# Side-chain replacements in a minibinder against an actinomycete kinase

A helix resting on β-strands has a chemical problem to solve: it must cover nonpolar surface while finding partners for the polar groups it shields from water. Here the site belonged to a serine/threonine protein kinase from Actinomycetes, with strands rich in leucine, isoleucine and threonine, bordered by charged loops. The binder was an 88-residue protein that met it with two helices.

Target sequence: MATAELKPGRGSDRPAEPTRTDVLRQFPYSWVADEEHLGGPGVESADGSLIHAGTVFRQSRRPGDSFVVRREASDGSGGTPRWAFRTDCHATALDADTTTAFVAYDDGEIVALDLDDGTVLWRHRLTIGNVTAIPTALTVSRQGRLVIGTRDGRILLCSVTT

Starting binder: MSLEEFERKLEKYREFYKELNQIQYEYQQLLKEFAKLLEEYEERLSSGSSSSSDDLEDLSDFLEDAGEHAEPAKSISEKERKLYEKYR

Co-folded model of the target and the binder:
């Protein structure tokens, strides 16, 4: 059981890198007066592309309030994502391996997207027993397993199988 | 909604998501540390250990190290709960 009593945790010194507004929040969306794009989780792929999530905040409601997009870095095409995947739910976490982007949502869903074209490879609701668990953190290991943190502070080891 | 009301709500959302993203980043880093421990344990199992006492020691080491992640995970969860209360 991986829930043994924990000694005081190693305090991670949070680097100042989260102040990288010149890198993380600078993407060339056209601004619309009653819409705004709020930043979310992101990951850099091996080829330097950026996969990132965000939320559209609107003065009036519209479908597709949340997105995951892939953008090519530094090649002058920053205005047009390579692909986009849109949902009504907020993306809480994102990680990728060499072939797949994994996105967690605040309704309990985990979605696997093809890294090249953004098509859904699979999607599953995260449950423990009969109860939906809300993922708020996610990483993929080198062996291809998902390690998921839940809103109530549990760490889950999930197999990624086809 | 007036433009002024929209701008106020937008700034509130920006502040909220800035803090939430930081908490979620911290949680992801904890998960990456956990994944490394699991990977190291699995490597030791596959190395062909010839002794069942070595296997038990390796499992015990993993369980101890993995258990050290429970309190930080609960602490992070509490930070998120407090953030939602702050912006209620």
């Amino acid at each position: 059981m991986a829930t043994a009593e924990l000694k005081p945790g190693r305090g991670s010194d949070r680097p100042a890198e989260p102040t990288r507004t010149d890198v993380l929040r600078q993407f060339p969306y056209s601004w619309v007066a009653d819409e705004e794009h709020l930043g979310g989780p992101g990951v850099e792929s091996a080829d330097g592309s950026l996969i990132h999530a965000g939320t559209v905040f609107r003065q009036s409601r519209r479908p597709g309030d949340s997105f995951v997009v892939r953008r090519e870095a530094s090649d002058g095409s920053g205005g047009t994502p390579r692909w986009a995947f849109r949902t009504d739910c907020h993306a809480t976490a994102l990680d990728a391996d060499t072939t797949t982007a994994f996105v967690a949502y605040d309704d309990g869903e985990i979605v696997a997207l093809d890294l090249d074209d953004g098509t859904v490879l699979w999607r599953h609701r995260l449950t423990i027993g009969n109860v939906t668990a809300i993922p708020t953190a996610l990483t993929v290991s080198r062996q291809g397993r998902l390690v998921i943190g839940t809103r109530d502070g549990r760490i889950l080891l999930c197999s990624v199988t086809t | 909604m007036s433009l002024e009301e929209f701008e106020r709500k937008l700034e509130k959302y920006r502040e909220f998501y800035k803090e939430l993203n930081q908490i979620q980043y911290e949680y992801q880093q904890l998960l990456k540390e956990f994944a490394k421990l699991l990977e190291e344990y699995e490597e030791r199992l596959s190395s062909g250990s010839s002794s069942s006492s070595d296997d038990l020691e390796d499992l015990s080491d993993f369980l101890e190290d993995a258990g050290e992640h429970a309190e930080p995970a609960k602490s992070i969860s509490e930070k998120e709960r407090k953030l939602y209360e702050k912006y209620r």

All structures and effects described here were computed, with each predicted complex judged at its interface, and none was measured. Each step made replacements in the template, the best design so far, and was compared with it.

1. The first step changed E to R at position 33 and A to Q at position 73. Binder E33 had no steady partner, while A73 lay against target G153 and I155. The pair was predicted to weaken binding. R33 found no partner either, Q73 only grazed target T136 and R151, and the binder shifted. Glutamine may have been too long for the space that alanine filled.

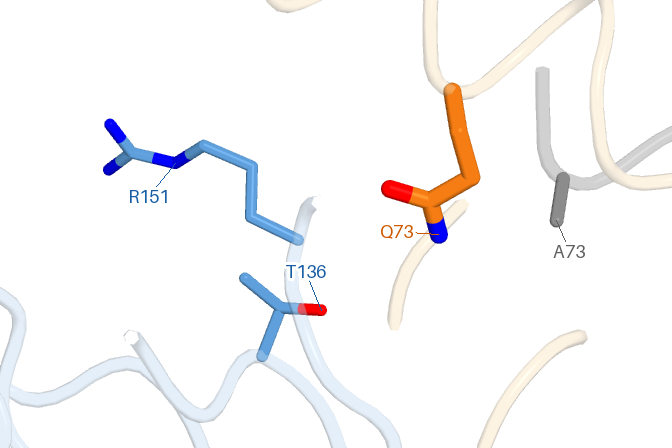
A to Q at position 73 near target T136 and R151, with the old binder laid onto the new pose, the old side chain gray, the new one orange and target residues blue. The close-ups each come from a single predicted structure, whose polar contacts are dashed; a bond that most other predictions lack is treated as absent in the text.

2. Next came Y to R at position 27 and Y to F at position 84. Binder Y27 rested on target A137, G149 and T150 and hydrogen-bonded to the backbone of T150 and R154; Y84 bonded to target R151. Binding was predicted to be severely impaired. In a shifted pose, R27 touched only target T136 and F84 had no steady contact. Losing either tyrosine's hydrogen bonding could have contributed.

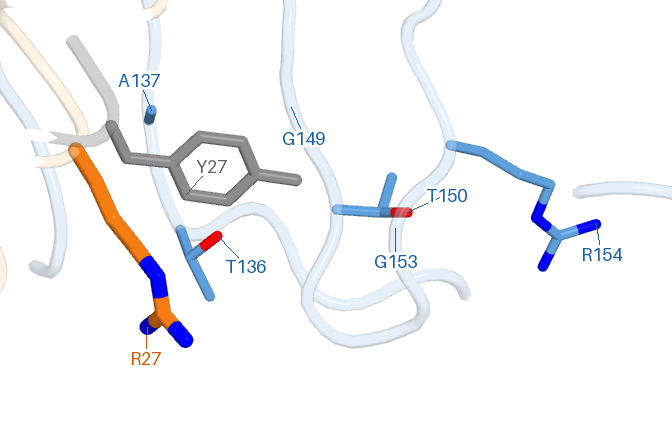
Y to R at position 27, with target T136, A137, G149, T150, G153 and R154.

3. This step changed E to D at position 39 and S to A at position 77. Binder E39 lay against target R142 and Q143, forming a salt bridge with R142, and S77 touched target D152 and bonded to the backbone of R151. The replacements were predicted to improve binding, and both entered the template. D39 hydrogen-bonded to target S141 and the backbone of R142 and Q143, while binder E43 took up a salt bridge with R142. A77 still touched target D152. The shorter acid probably fitted the loop better, although its effect was not isolated.

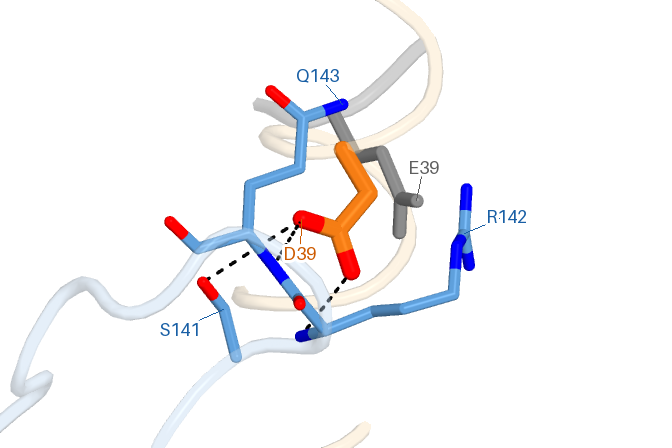
E to D at position 39, with target S141, R142 and Q143.

4. Three replacements followed: Y to E at position 13, K to R at position 32 and D to L at position 58. Binder Y13 touched target L38 and F57, K32 touched target T139, and D58 had no steady partner. The combination was predicted to strengthen binding and became the template. R32 kept its contact and added a salt bridge to target D95, a plausible source of the gain. E13 retained the tyrosine's neighbors, and L58 made no steady contact.

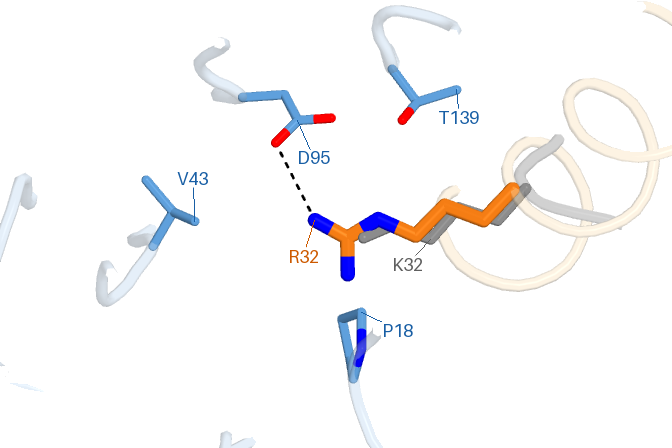
K to R at position 32, with target P18, V43, D95 and T139.

5. The step combined L to M at position 10 with E to W at position 80. Binder L10 sat against target E36 and F57, and E80 paired with target R151. These changes were expected to hurt, so the template stood. M10 additionally reached target L38, and W80 leaned on target T136 and R151. The added packing may not have repaid the lost salt bridge.

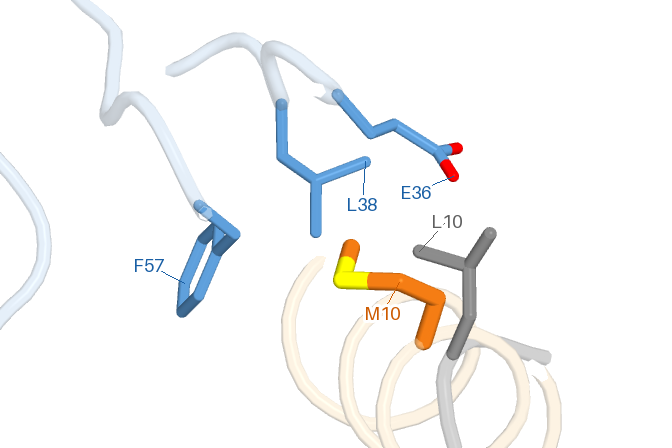
L to M at position 10, with target E36, L38 and F57.

6. Here the replacements were K to R at position 9, F to K at position 34 and L to I at position 38. Binder K9 touched target F57, F34 covered target V147 and I155, and L38 met target R145 and L157. Weaker binding was predicted. The pose moved, and although R9 stayed on target F57, K34 kept only I155 and I38 only L157. Poorer coverage of the nonpolar strands was a likely cause.

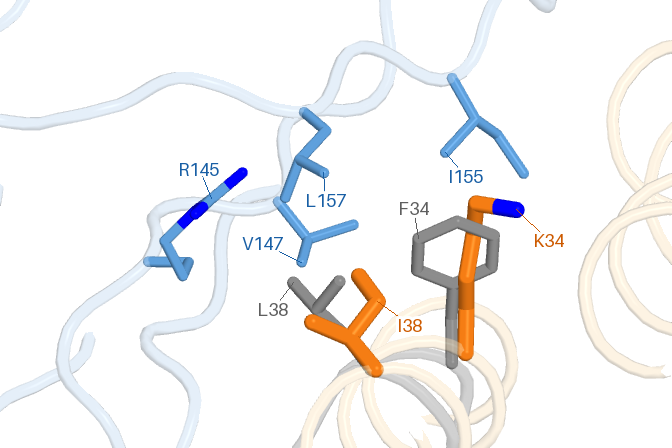
L to I at position 38 and F to K at position 34, with target R145, V147, I155 and L157.

7. The next variant carried A to P at position 35 and E to D at position 80. Binder A35 touched target S141, and E80 held its salt bridge to target R151. It was predicted to weaken binding greatly. D80 preserved that bridge and P35 added target V147, but binder R32 lost target D95 and D39 lost S141. Proline, which lacks a backbone NH, probably distorted the helix between them.

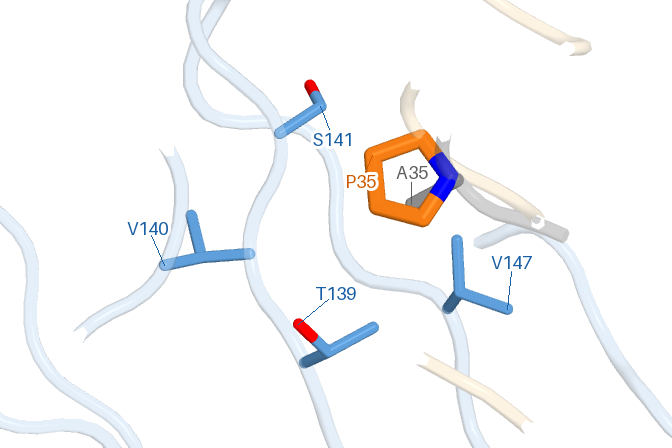
A to P at position 35, with target T139, V140, S141 and V147.

8. This step changed R to K at position 14 and Q to A at position 28. Binder R14 paired with target E36 and bonded to the backbone of H37; Q28 bonded to the backbone of target L94 and L138. Predicted binding was essentially unchanged, and the template was retained. K14 kept the salt bridge and A28 touched target L24. In the shifted pose, new contacts with target R20, R25 and Q26 may have offset the lost hydrogen bonds.

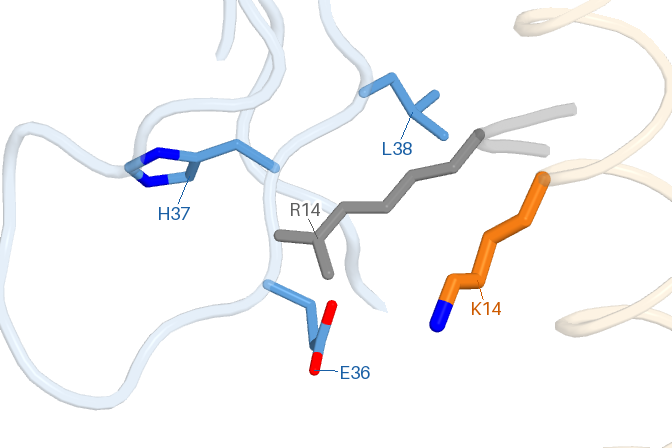
R to K at position 14, with target E36, H37 and L38.

9. The replacements were L to I at position 10, Y to N at position 27 and F to W at position 34. Binder L10 touched target E36 and F57, Y27 spanned target A137 and G149 to bond with T150 and R154, and F34 covered target V147 and I155. The set was predicted to impair binding. W34 kept its neighbors, but I10 lost target E36 and the pose shifted. N27 touched target A137 and bonded to T136, apparently too short to reach the tyrosine's backbone partners.

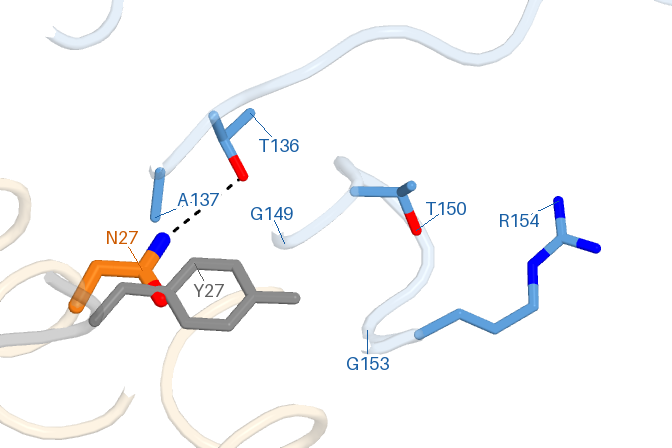
Y to N at position 27, with target T136, A137, G149, T150, G153 and R154.

10. Another step changed Y to F at position 25, Y to H at position 27 and A to R at position 77. Binder Y25 touched target T21, Y27 bonded to the backbone of target T150 and R154, and A77 touched target D152. Together they were expected to hurt binding. F25 moved to target L24 and Q26, and R77 touched D152 without forming a salt bridge. H27 preserved packing on target A137 and G149 but bonded to T136 instead, suggesting that a ring alone was insufficient.

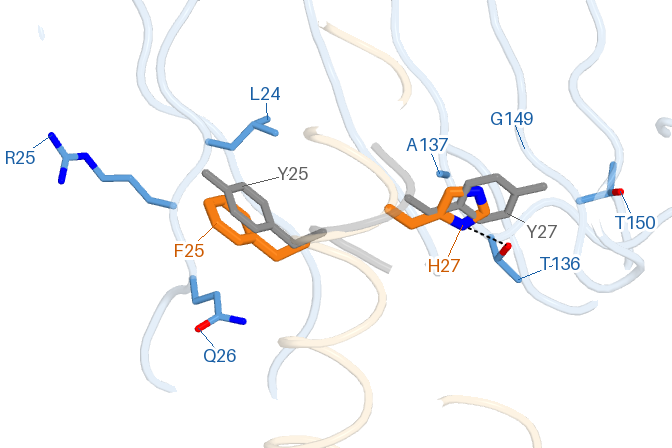
Y to H at position 27 and Y to F at position 25, with target L24, R25, Q26, T136, A137, G149 and T150.

11. Next were Q to A at position 22 and A to M at position 70. Binder Q22 only brushed target D22, and A70 had no steady partner. The pair was expected neither to help nor to hurt appreciably, and it was not kept. A22 made no steady contact, while M70 reached target I155. Both positions seemed peripheral.

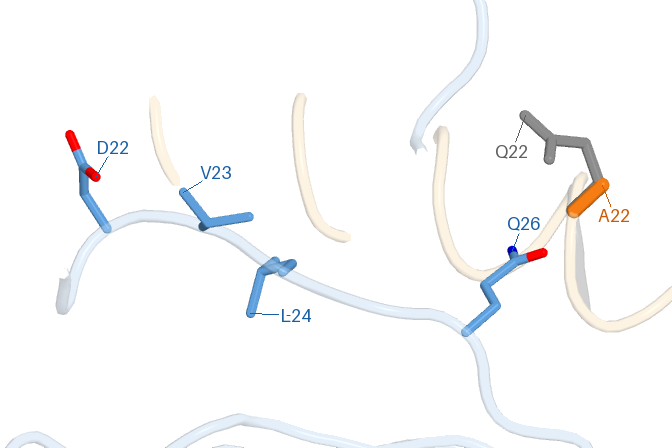
Q to A at position 22, with target D22, V23, L24 and Q26.

12. This variant had N to L at position 21, Y to Q at position 27 and E to W at position 33. Binder N21 touched target G40 and bonded to the backbone of G39, Y27 bonded to target T150 and R154, and E33 had no steady partner. It was predicted to impair binding sharply. L21 lay against both target glycines, Q27 bonded to target T136, and W33 found no partner. The loss of backbone hydrogen bonds, which extended to binder R14 and Q28, probably contributed.

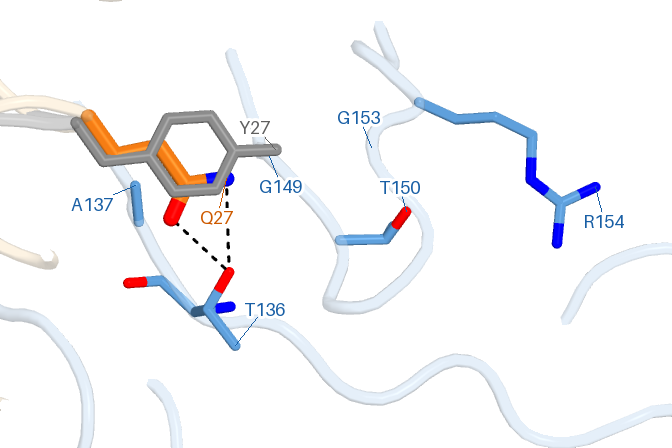
Y to Q at position 27, with target T136, A137, G149, T150, G153 and R154.

13. The step paired E to H at position 13 with A to L at position 77. Binder E13 touched target L38 and F57, and A77 lay against target D152. Much weaker binding was predicted. H13 kept only target F57, L77 moved to target G153, and binder R14, Y27 and D39 each lost hydrogen bonding. Leucine may have crowded the target loop, though histidine could have shared the responsibility.

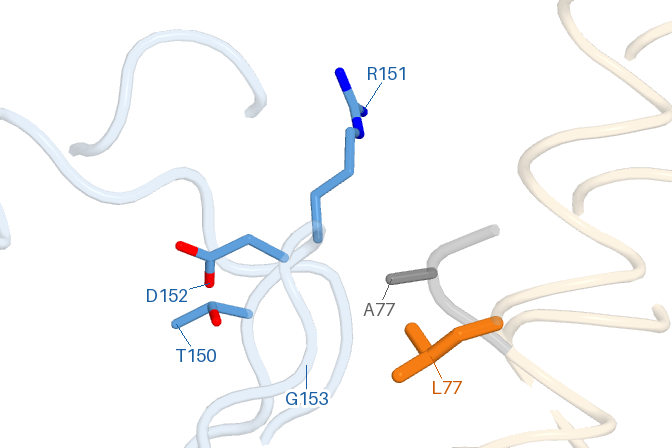
A to L at position 77, with target T150, R151, D152 and G153.

14. The replacements were Q to A at position 22, L to M at position 31 and K to A at position 36. Binder Q22 grazed target D22, K36 had no steady partner, and L31 nestled among target A137, L138, V147, I148, G149 and I155. Binding was predicted to stay about the same, leaving the template in place. Neither alanine made steady contact, and M31 retained target V147, G149 and I155 in a shifted pose. The contacts did not explain why these losses cost so little.

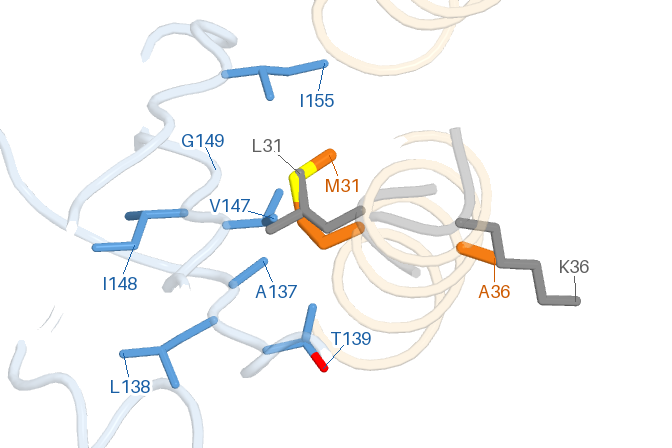
L to M at position 31 and K to A at position 36, with target A137, L138, T139, V147, I148, G149 and I155.

15. Here A to P at position 35 accompanied A to K at position 73. Binder A35 touched target S141, and A73 sat against target G153 and I155. The pair was expected to hurt considerably. P35 again added target V147, K73 lost target I155, and the binder shifted. Helix distortion and crowding were both plausible causes.

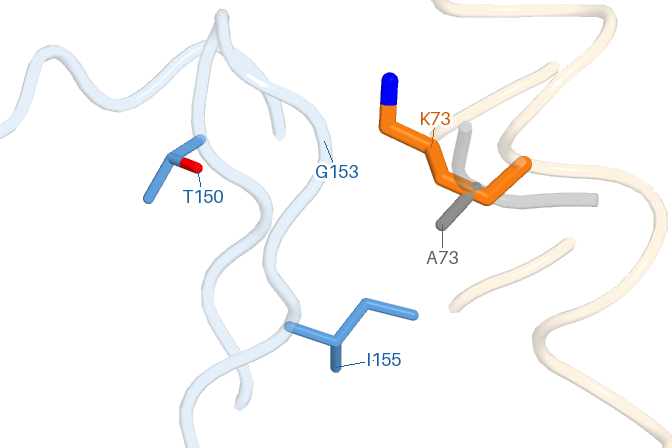
A to K at position 73, with target T150, G153 and I155.

16. This step changed D to Q at position 39 and A to H at position 73. Binder D39 hydrogen-bonded to target S141, R142 and Q143, while A73 touched target G153 and I155. The replacements were predicted to weaken binding greatly. Q39 merely rested on target R142, and H73 kept only I155. Glutamine, longer and neutral, apparently could not reproduce the loop bonds, and histidine may have been too bulky.

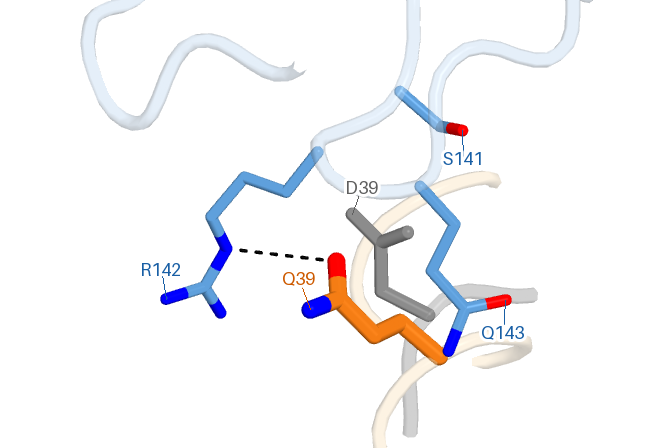
D to Q at position 39, with target S141, R142 and Q143.

The best design was the template from step 4, which had a confidently predicted interface and was expected to bind better than the start. It carried Y to E at position 13, K to R at 32, E to D at 39, D to L at 58 and S to A at 77.

Final binder: MSLEEFERKLEKEREFYKELNQIQYEYQQLLREFAKLLDEYEERLSSGSSSSSDDLELLSDFLEDAGEHAEPAKSIAEKERKLYEKYR

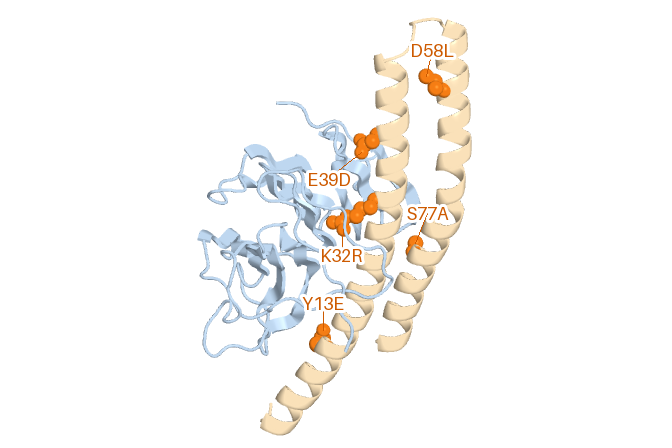
The final complex, with the target pale blue, the binder pale orange and side chains that differ from the start shown as orange spheres.

Because replacements came in groups, preferences at individual positions remained inferences. On the first helix, the predictions favored tyrosine at 27, able both to cover target A137 and G149 and to reach the backbone of T150 and R154. They favored nonpolar side chains at 31, 34 and 38 over target V147, I155 and L157, and leucine at 10 beside target F57. Around this core they favored aspartate at 39 for the target's S141–Q143 loop, arginine at 32 for target D95, and an acid at 80 for target R151.

On the second helix, the predictions favored alanine at 73 and 77, close against the target's D152–I155 stretch. They argued against bulky side chains at those positions, proline at 35, and exchanging the tyrosine at 27 for another polar residue.